Mutating a nanobody against a DUF982 protein

The target is a DUF982 domain-containing protein from Phyllobacteriaceae.

Target sequence: MNPEAFSSPLFVKRAAYVVQEIAGLADAIDFLNDWPEDRRDMIHEAALRACYDAYDGRKPVSVARNAFFGFAKRVAILEDATSAMQWLAACKSGSGKVQL

Starting nanobody, numbered sequentially along the chain: QVQLQESGGGLVQPGGSLRLSCAASGFTLSYELMSWVRQAPGEGREWVSDIYGPGGRTFYADSVKGRFTIARDNVKNTLYLLMDSLKSDDTAVYYCARRRSIRSRGGEGLDHWGQGTQVTVSS

In silico complex, binder last:
């Protein structure tokens, strides 16, 4: 249905009690564009470029997913899917945020 | 600090052409979603055109399709709006702005507006 969807979502920490699901290219691009300007480096740029290239149809979505994964891992915000589901379940009634 | 400054407006006859410029500082245009929006006297904002990301994919409002071209110079970090076949209906203050979400449409979800540049099309 959504040709821009990742094969499986990625989950990232935005804050101590906020986990965000990144389910596709639009989520990834918006996240990367919201990243603080003074913390943008070559890894951030590479991820954003890959996501736009996939959005424009010049690269597979999987390439963009891998680039975003690498960015999220490097900046230490990545949650694996199992931990993210347990985390989201624990925060369901609390202050946790699920974007989208 | 993010800043956008429009220029290149002026008085032009119907059928004429203008090139608007939008100089960006504090961020790199090539990675952002950028828009041109216009506002005629006494009216709301009207979205004109978008340019997205490094690939430079472009979108246009039906009212300007075929007559206006959005473009970007990454070396000068400057956004352009090339306007041909101008009509009196094109008279407005033209603004460039940054689009905050790839999902947002039209004149909503824009920030870092410039001061605007006046385009007047009159005989």
């Amino acid at each position: 249905m959504n040709p821009e969807a990742f094969s499986s979502p990625l989950f990232v920490k935005r804050a101590a009690y906020v986990v965000q699901e990144i389910a596709g290219l639009a989520d990834a691009i918006d996240f990367l564009n919201d990243w603080p300007e003074d913390r943008r480096d070559m890894i951030h740029e590479a991820a954003l470029r890959a996501c736009y290239d996939a959005y424009d149809g010049r690269k597979p979505v999987s390439v963009a997913r891998n680039a975003f994964f690498g960015f999220a891992k490097r900046v230490a915000i990545l949650e694996d899917a199992t931990s993210a589901m347990q985390w989201l379940a624990a925060c369901k009634s609390g202050s946790g945020k699920v974007q989208l | 600090q993010v800043q956008l400054q429009e220029s290149g407006g002026g008085l032009v006859q119907p059928g004429g052409s203008l090139r608007l410029s939008c100089a960006a500082s504090g961020f790199t245009l090539s990675y952002e979603l950028m828009s041109w929006v216009r506002q005629a006297p006494g009216e709301g904002r009207e979205w004109v055109s978008d340019i997205y990301g490094p690939g430079g994919r472009t979108f246009y409002a039906d009212s300007v399709k075929g007559r206006f071209t959005i473009a970007r110079d990454n070396v000068k970090n400057t956004l352009y709006l090339l306007m041909d076949s101008l009509k009196s209906d094109d008279t407005a203050v033209y603004y460039c702005a940054r689009r905050r979400s790839i999902r947002s449409r039209g004149g909503e979800g824009l920030d870092h507006w410039g001061q605007g540049t006046q385009v007047t099309v009159s005989s």

All structures and binding outcomes here are computed predictions, not laboratory measurements.

Problem. The starting nanobody is our first template, the design each variant is built on and compared with. What do S30→R in CDR1 and Y52→Q in CDR2 do together?

Solution. Predicted binding is improved, and both mutations enter the template. Binder S30 has no lasting contact, whereas R30 forms a salt bridge with target E45. Binder position 52 only grazes target Y55, before and after. The new charge pair is a plausible cause, but neither mutation is tested alone.

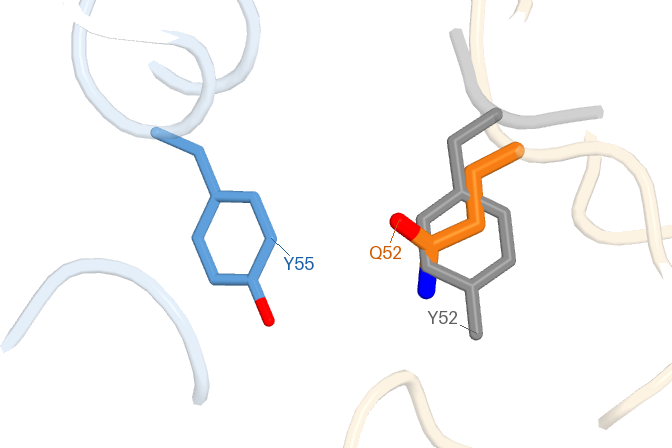
Binder Y52→Q beside target Y55, with the old side chain gray, the new one orange and the target blue. Here and below, any dashes link polar atoms that lie close in one sampled model; the text counts only contacts that most of the models share.

Problem. How does E32→Y in CDR1 fare?

Solution. It is predicted to destabilize the complex. Binder E32 sits near the like charge of target E37 but makes a salt bridge with target R40. Tyrosine removes the repulsion and offers R40 a hydrogen bond instead. Some contacts appear elsewhere, while binder Y31 loses its hydrogen bond to target E45 and its packing against L48 and R49. These losses and the missing salt bridge probably outweigh the gains.

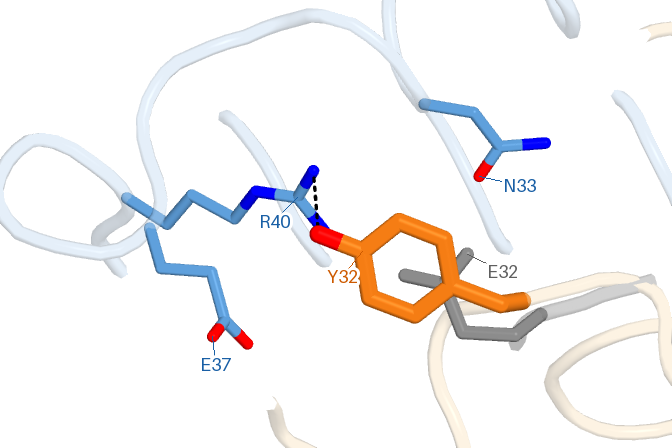
Binder E32→Y with target N33, E37 and R40.

Problem. What about the neighboring mutation, Y31→S?

Solution. The variant is predicted to bind far more weakly. Binder Y31 lies against target E45, L48, R49 and Y52, with a hydrogen bond to E45 and a backbone hydrogen bond to Y52. With serine, the nanobody cannot be placed reliably. A hydroxyl without the ring is presumably too small to span this helical surface.

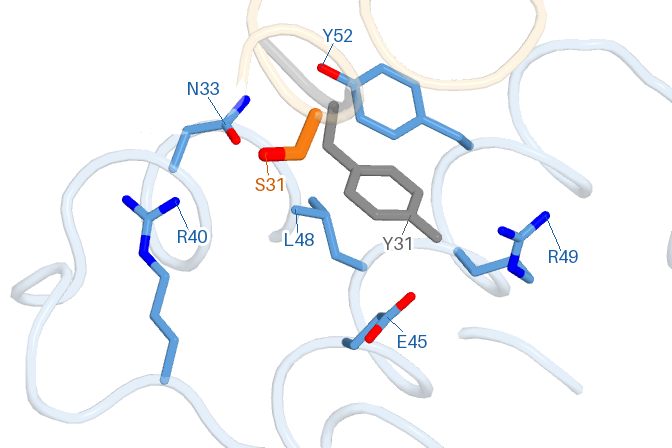
Binder Y31→S, laid onto the template's pose, with target E45, L48, R49 and Y52.

Problem. Suppose E32→Y comes with a second CDR1 mutation, T28→N. What follows?

Solution. Predicted binding is greatly reduced. In the template, binder T28 only brushes target E37, and binder E32 pairs with target R40. The variant has no trustworthy arrangement to inspect. It fares worse than E32→Y alone, suggesting that T28→N adds harm in this combination.

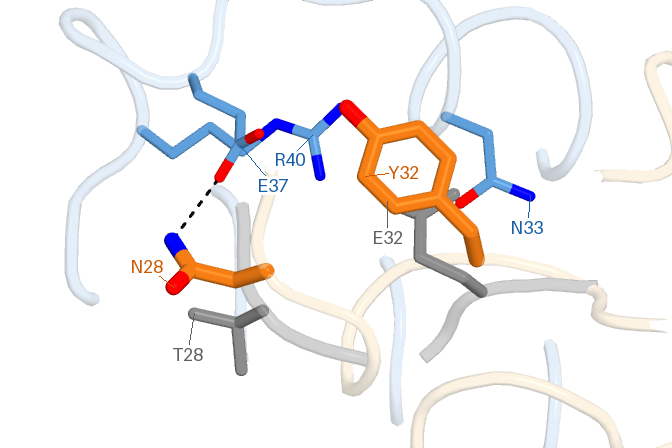
Binder E32→Y and T28→N with target N33, E37 and R40.

Problem. Still in CDR1, what is the effect of F27→I with L33→H?

Solution. The pair is inferior by the score. Binder F27 rests against target E37 and binder L33 against target Y52, and both replacements hardly reach those partners. Binder Y31 also loses its hydrogen bonds to target E45 and Y52 and its packing on L48. Either mutation might disturb the loop that presents Y31.

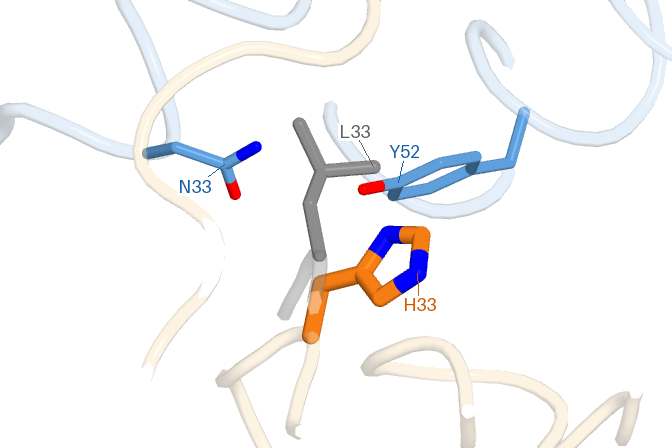
Binder L33→H with target N33 and Y52.

Problem. What happens with L33→I alone?

Solution. Predicted binding is essentially unchanged, and the template keeps leucine. Packing against target Y52 gives way to glancing contacts with target N33 and Y52. A hydrophobic side chain of the same size apparently serves about as well here.

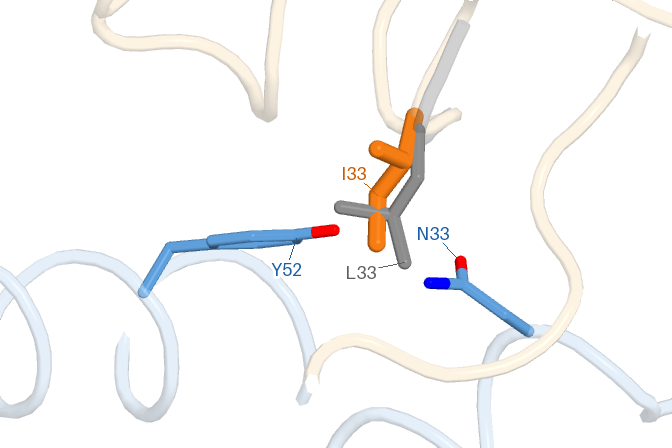
Binder L33→I with target N33 and Y52.

Problem. And if L33→G is combined with R103→S in CDR3?

Solution. This is predicted to destabilize the complex severely, and no dependable binding geometry emerges. Glycine removes the side chain that meets target Y52. Serine removes an arginine that lies on target A26 and forms salt bridges with D27 and D30. Lost packing and lost charge could both matter, and this variant cannot separate them.

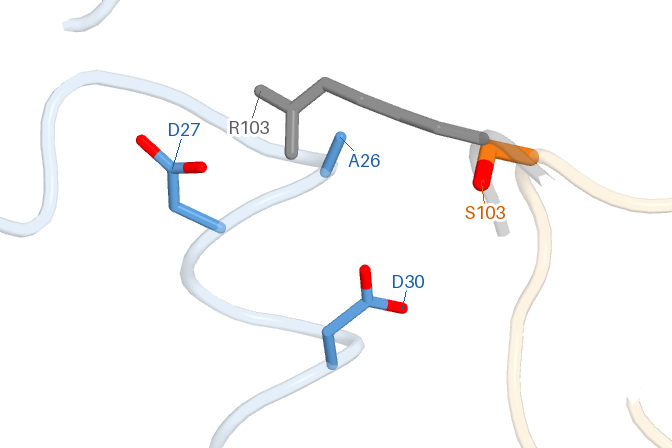
Binder R103→S with target A26, D27 and D30.

Problem. What should we expect from I102→V in CDR3?

Solution. Predicted binding is sharply reduced. Like isoleucine, valine nestles against target A26, I29 and Y55 and makes a backbone hydrogen bond to D30, so the local contacts do not explain the drop. Farther away, binder Y31 loses its packing and backbone hydrogen bond with target Y52. Perhaps the shorter side chain changes how the whole nanobody sits.

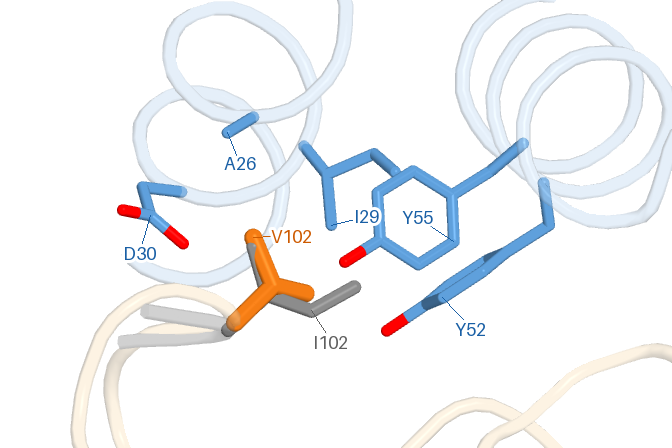
Binder I102→V with target A26, I29, D30, Y52 and Y55.

Problem. Turning to CDR2, how does G55→H compare with the template?

Solution. The variant is predicted to bind more tightly and becomes the template. Glycine scarcely reaches target D56 and R58, whereas histidine packs against both and hydrogen-bonds to target D53. A polar ring seems well suited to this charged patch. The gain comes even though binder L33 loses its packing on target Y52 and binder R103 its salt bridge with target D30.

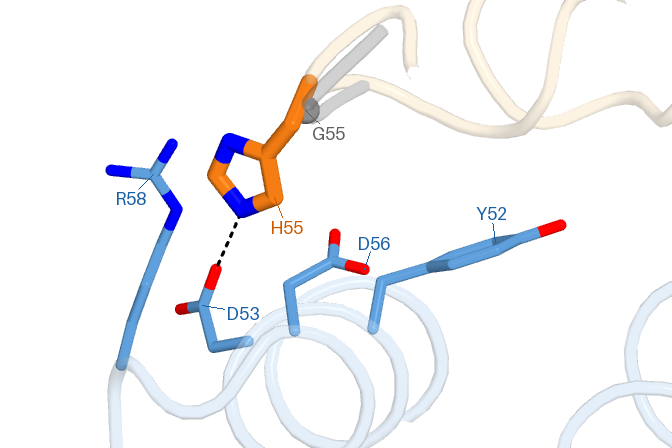
Binder G55→H with target Y52, D53, D56 and R58.

Problem. With H55 in the binder, what does E32→Y in CDR1 do now?

Solution. It is far inferior by the score. Tyrosine packs against and hydrogen-bonds to target E37 and R40. Binder R30 regains a salt bridge with target E45 that the current template lacks, and binder R57 meets target D56. Yet the salt bridge to R40 is gone, and binder Y31 stops packing on target Y52. The added contacts apparently cannot replace those two.

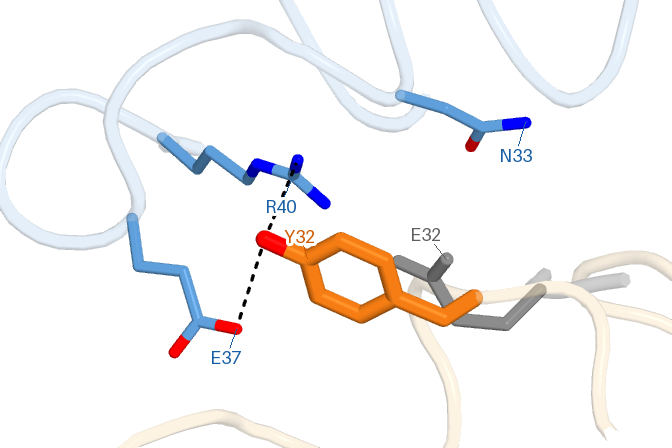
Binder E32→Y near target N33, E37 and R40.

Problem. What comes of pairing G53→L in CDR2 with S101→G in CDR3?

Solution. The nanobody is predicted to bind much more weakly, and its position on the target becomes uncertain. Binder G53 lies just within reach of target Y52, where leucine may be too bulky. Binder S101 hydrogen-bonds to target D30 through a hydroxyl that glycine lacks. Either change could be responsible.

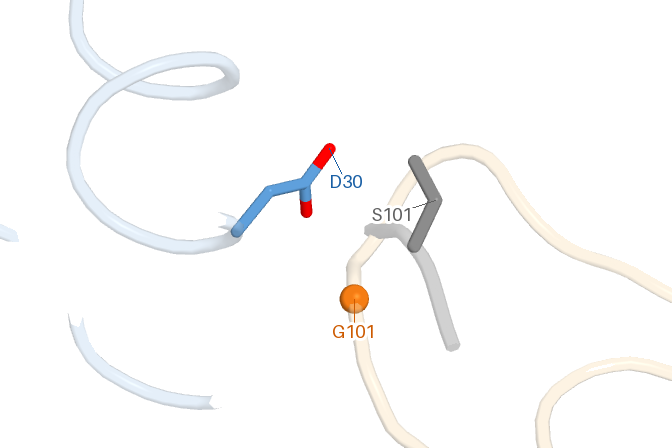
Binder S101→G with target D30.

Problem. How does the complex respond to P54→F in CDR2?

Solution. Predicted binding is reduced. Proline sits against target Y52, while phenylalanine leans on target R49 instead. Binder Y31 loses its packing with both, suggesting that the new ring competes for its space. Binder R103 recovers its salt bridge with target D30, but that does not rescue the variant.

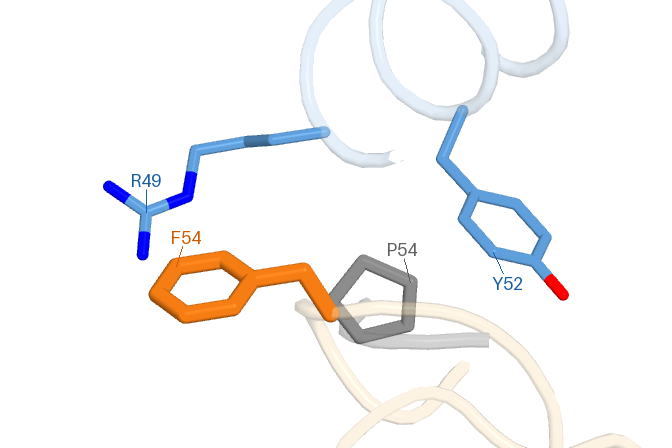
Binder P54→F with target R49 and Y52.

Problem. What does Y31→S in CDR1 do on the present template?

Solution. It is predicted to destabilize the complex, though less drastically than before. Serine only skims target L48 and Y52, giving up tyrosine's broad packing and hydrogen bonds. Binder P54 gains contact with target R49, and binder R103 with target D30, but these seem a poor substitute for the ring.

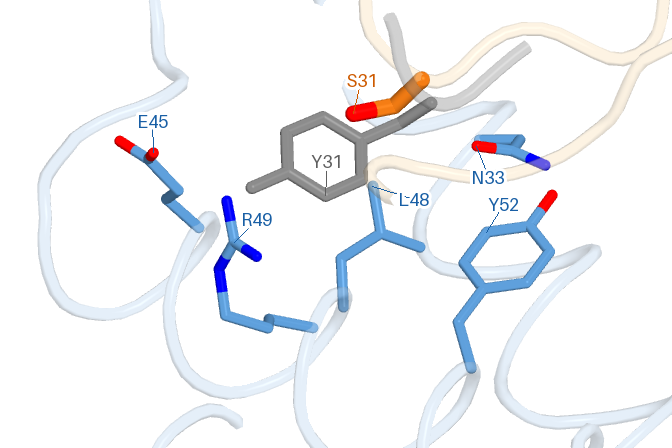
Binder Y31→S with target N33, E45, L48, R49 and Y52.

Problem. And L33→I, also in CDR1, on this same template?

Solution. This time it is superior by the score, and I33 is carried forward. Leucine now makes only faint contact with target N33 and Y52, and isoleucine only with Y52, so the contacts do not account for the gain. A mutation that is neutral on one template can help on another.

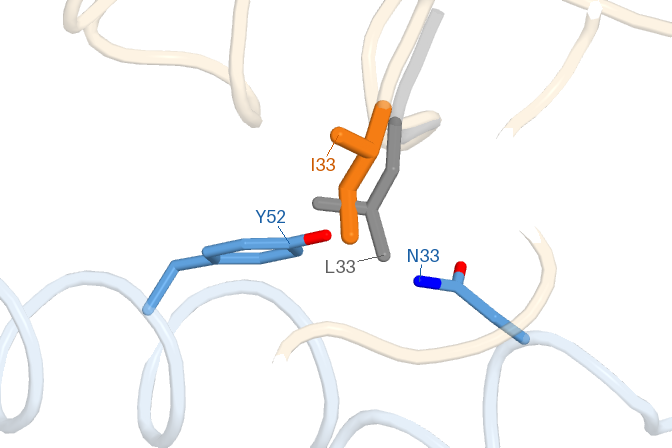
Binder L33→I near target N33 and Y52.

Problem. With I33 in the binder, how does P54→F in CDR2 fare?

Solution. The variant is predicted to bind more weakly. Where proline meets only target Y52, phenylalanine covers E45, L48, R49 and Y52. That is the surface used by binder Y31, which loses its packing on R49 and Y52 and its backbone hydrogen bond to Y52. Again the two rings appear to compete.

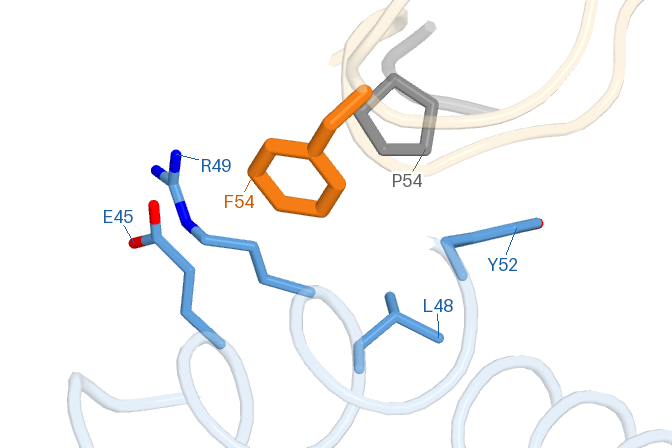
Binder P54→F with target E45, L48, R49 and Y52.

Problem. What is the effect of R103→T in CDR3?

Solution. Predicted binding is reduced. Arginine lies against target A26 and forms a salt bridge with D27, while threonine merely grazes target A26 and Y55. A short, neutral side chain probably lacks both the reach and the charge for this acidic patch.

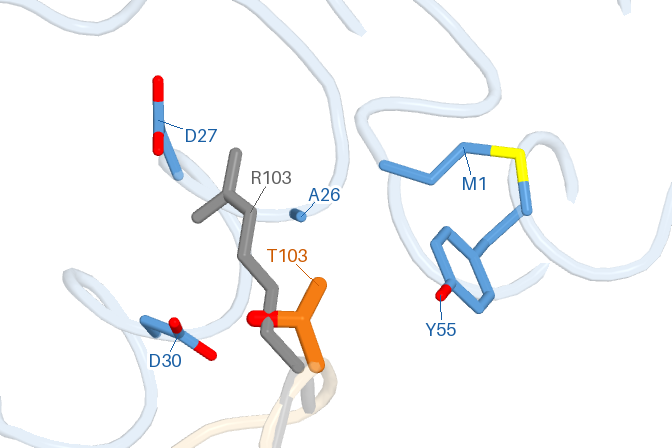
Binder R103→T with target A26, D27, D30 and Y55.

Problem. What about R98→Q, also in CDR3?

Solution. It is inferior by the score and is not kept. Arginine has only a marginal contact with target N33, and glutamine has no persistent one. So small a difference explains little, though arginine may help shape the loop.

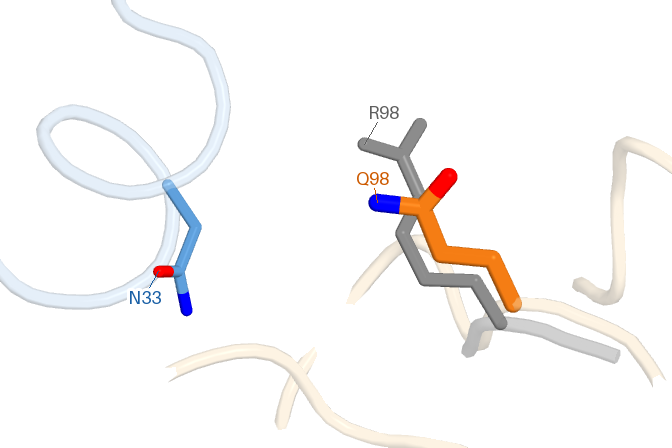
Binder R98→Q with target N33.

The best design carries S30→R, L33→I, Y52→Q and G55→H. It is predicted to bind far more tightly than the starting nanobody, with a confidently modelled interface.

Final sequence: QVQLQESGGGLVQPGGSLRLSCAASGFTLRYEIMSWVRQAPGEGREWVSDIQGPHGRTFYADSVKGRFTIARDNVKNTLYLLMDSLKSDDTAVYYCARRRSIRSRGGEGLDHWGQGTQVTVSS

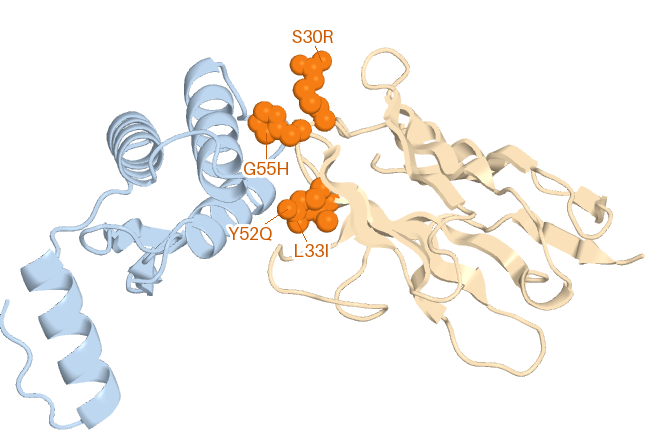
The final complex, with the target pale blue, the binder pale orange and the side chains that differ from the start as orange spheres.

What, then, does this target want from a binder? In CDR1, the predictions favor tyrosine at position 31, spread across target E45, L48, R49 and Y52, and glutamate at 32 to pair with target R40. In CDR2, they favor a compact proline at 54 against target Y52 and histidine at 55 to meet target D53, D56 and R58. In CDR3, they favor isoleucine at 102 on the hydrophobic patch of target A26, I29 and Y55, and a long, positive arginine at 103 for target D27. Binder S101 supplies a hydrogen bond to target D30, though its contribution is never isolated. Binder I33 and the R30 and Q52 pair are also favored, without steady contacts in the final interface.

The predictions disfavor shrinking binder positions 31, 102 or 103, trading the salt bridges at 32 or 103 for neutral side chains, and placing a large ring at 54. Many inferior variants loosen the hold of binder Y31 without mutating it, so any new contact should be weighed against what it costs that tyrosine.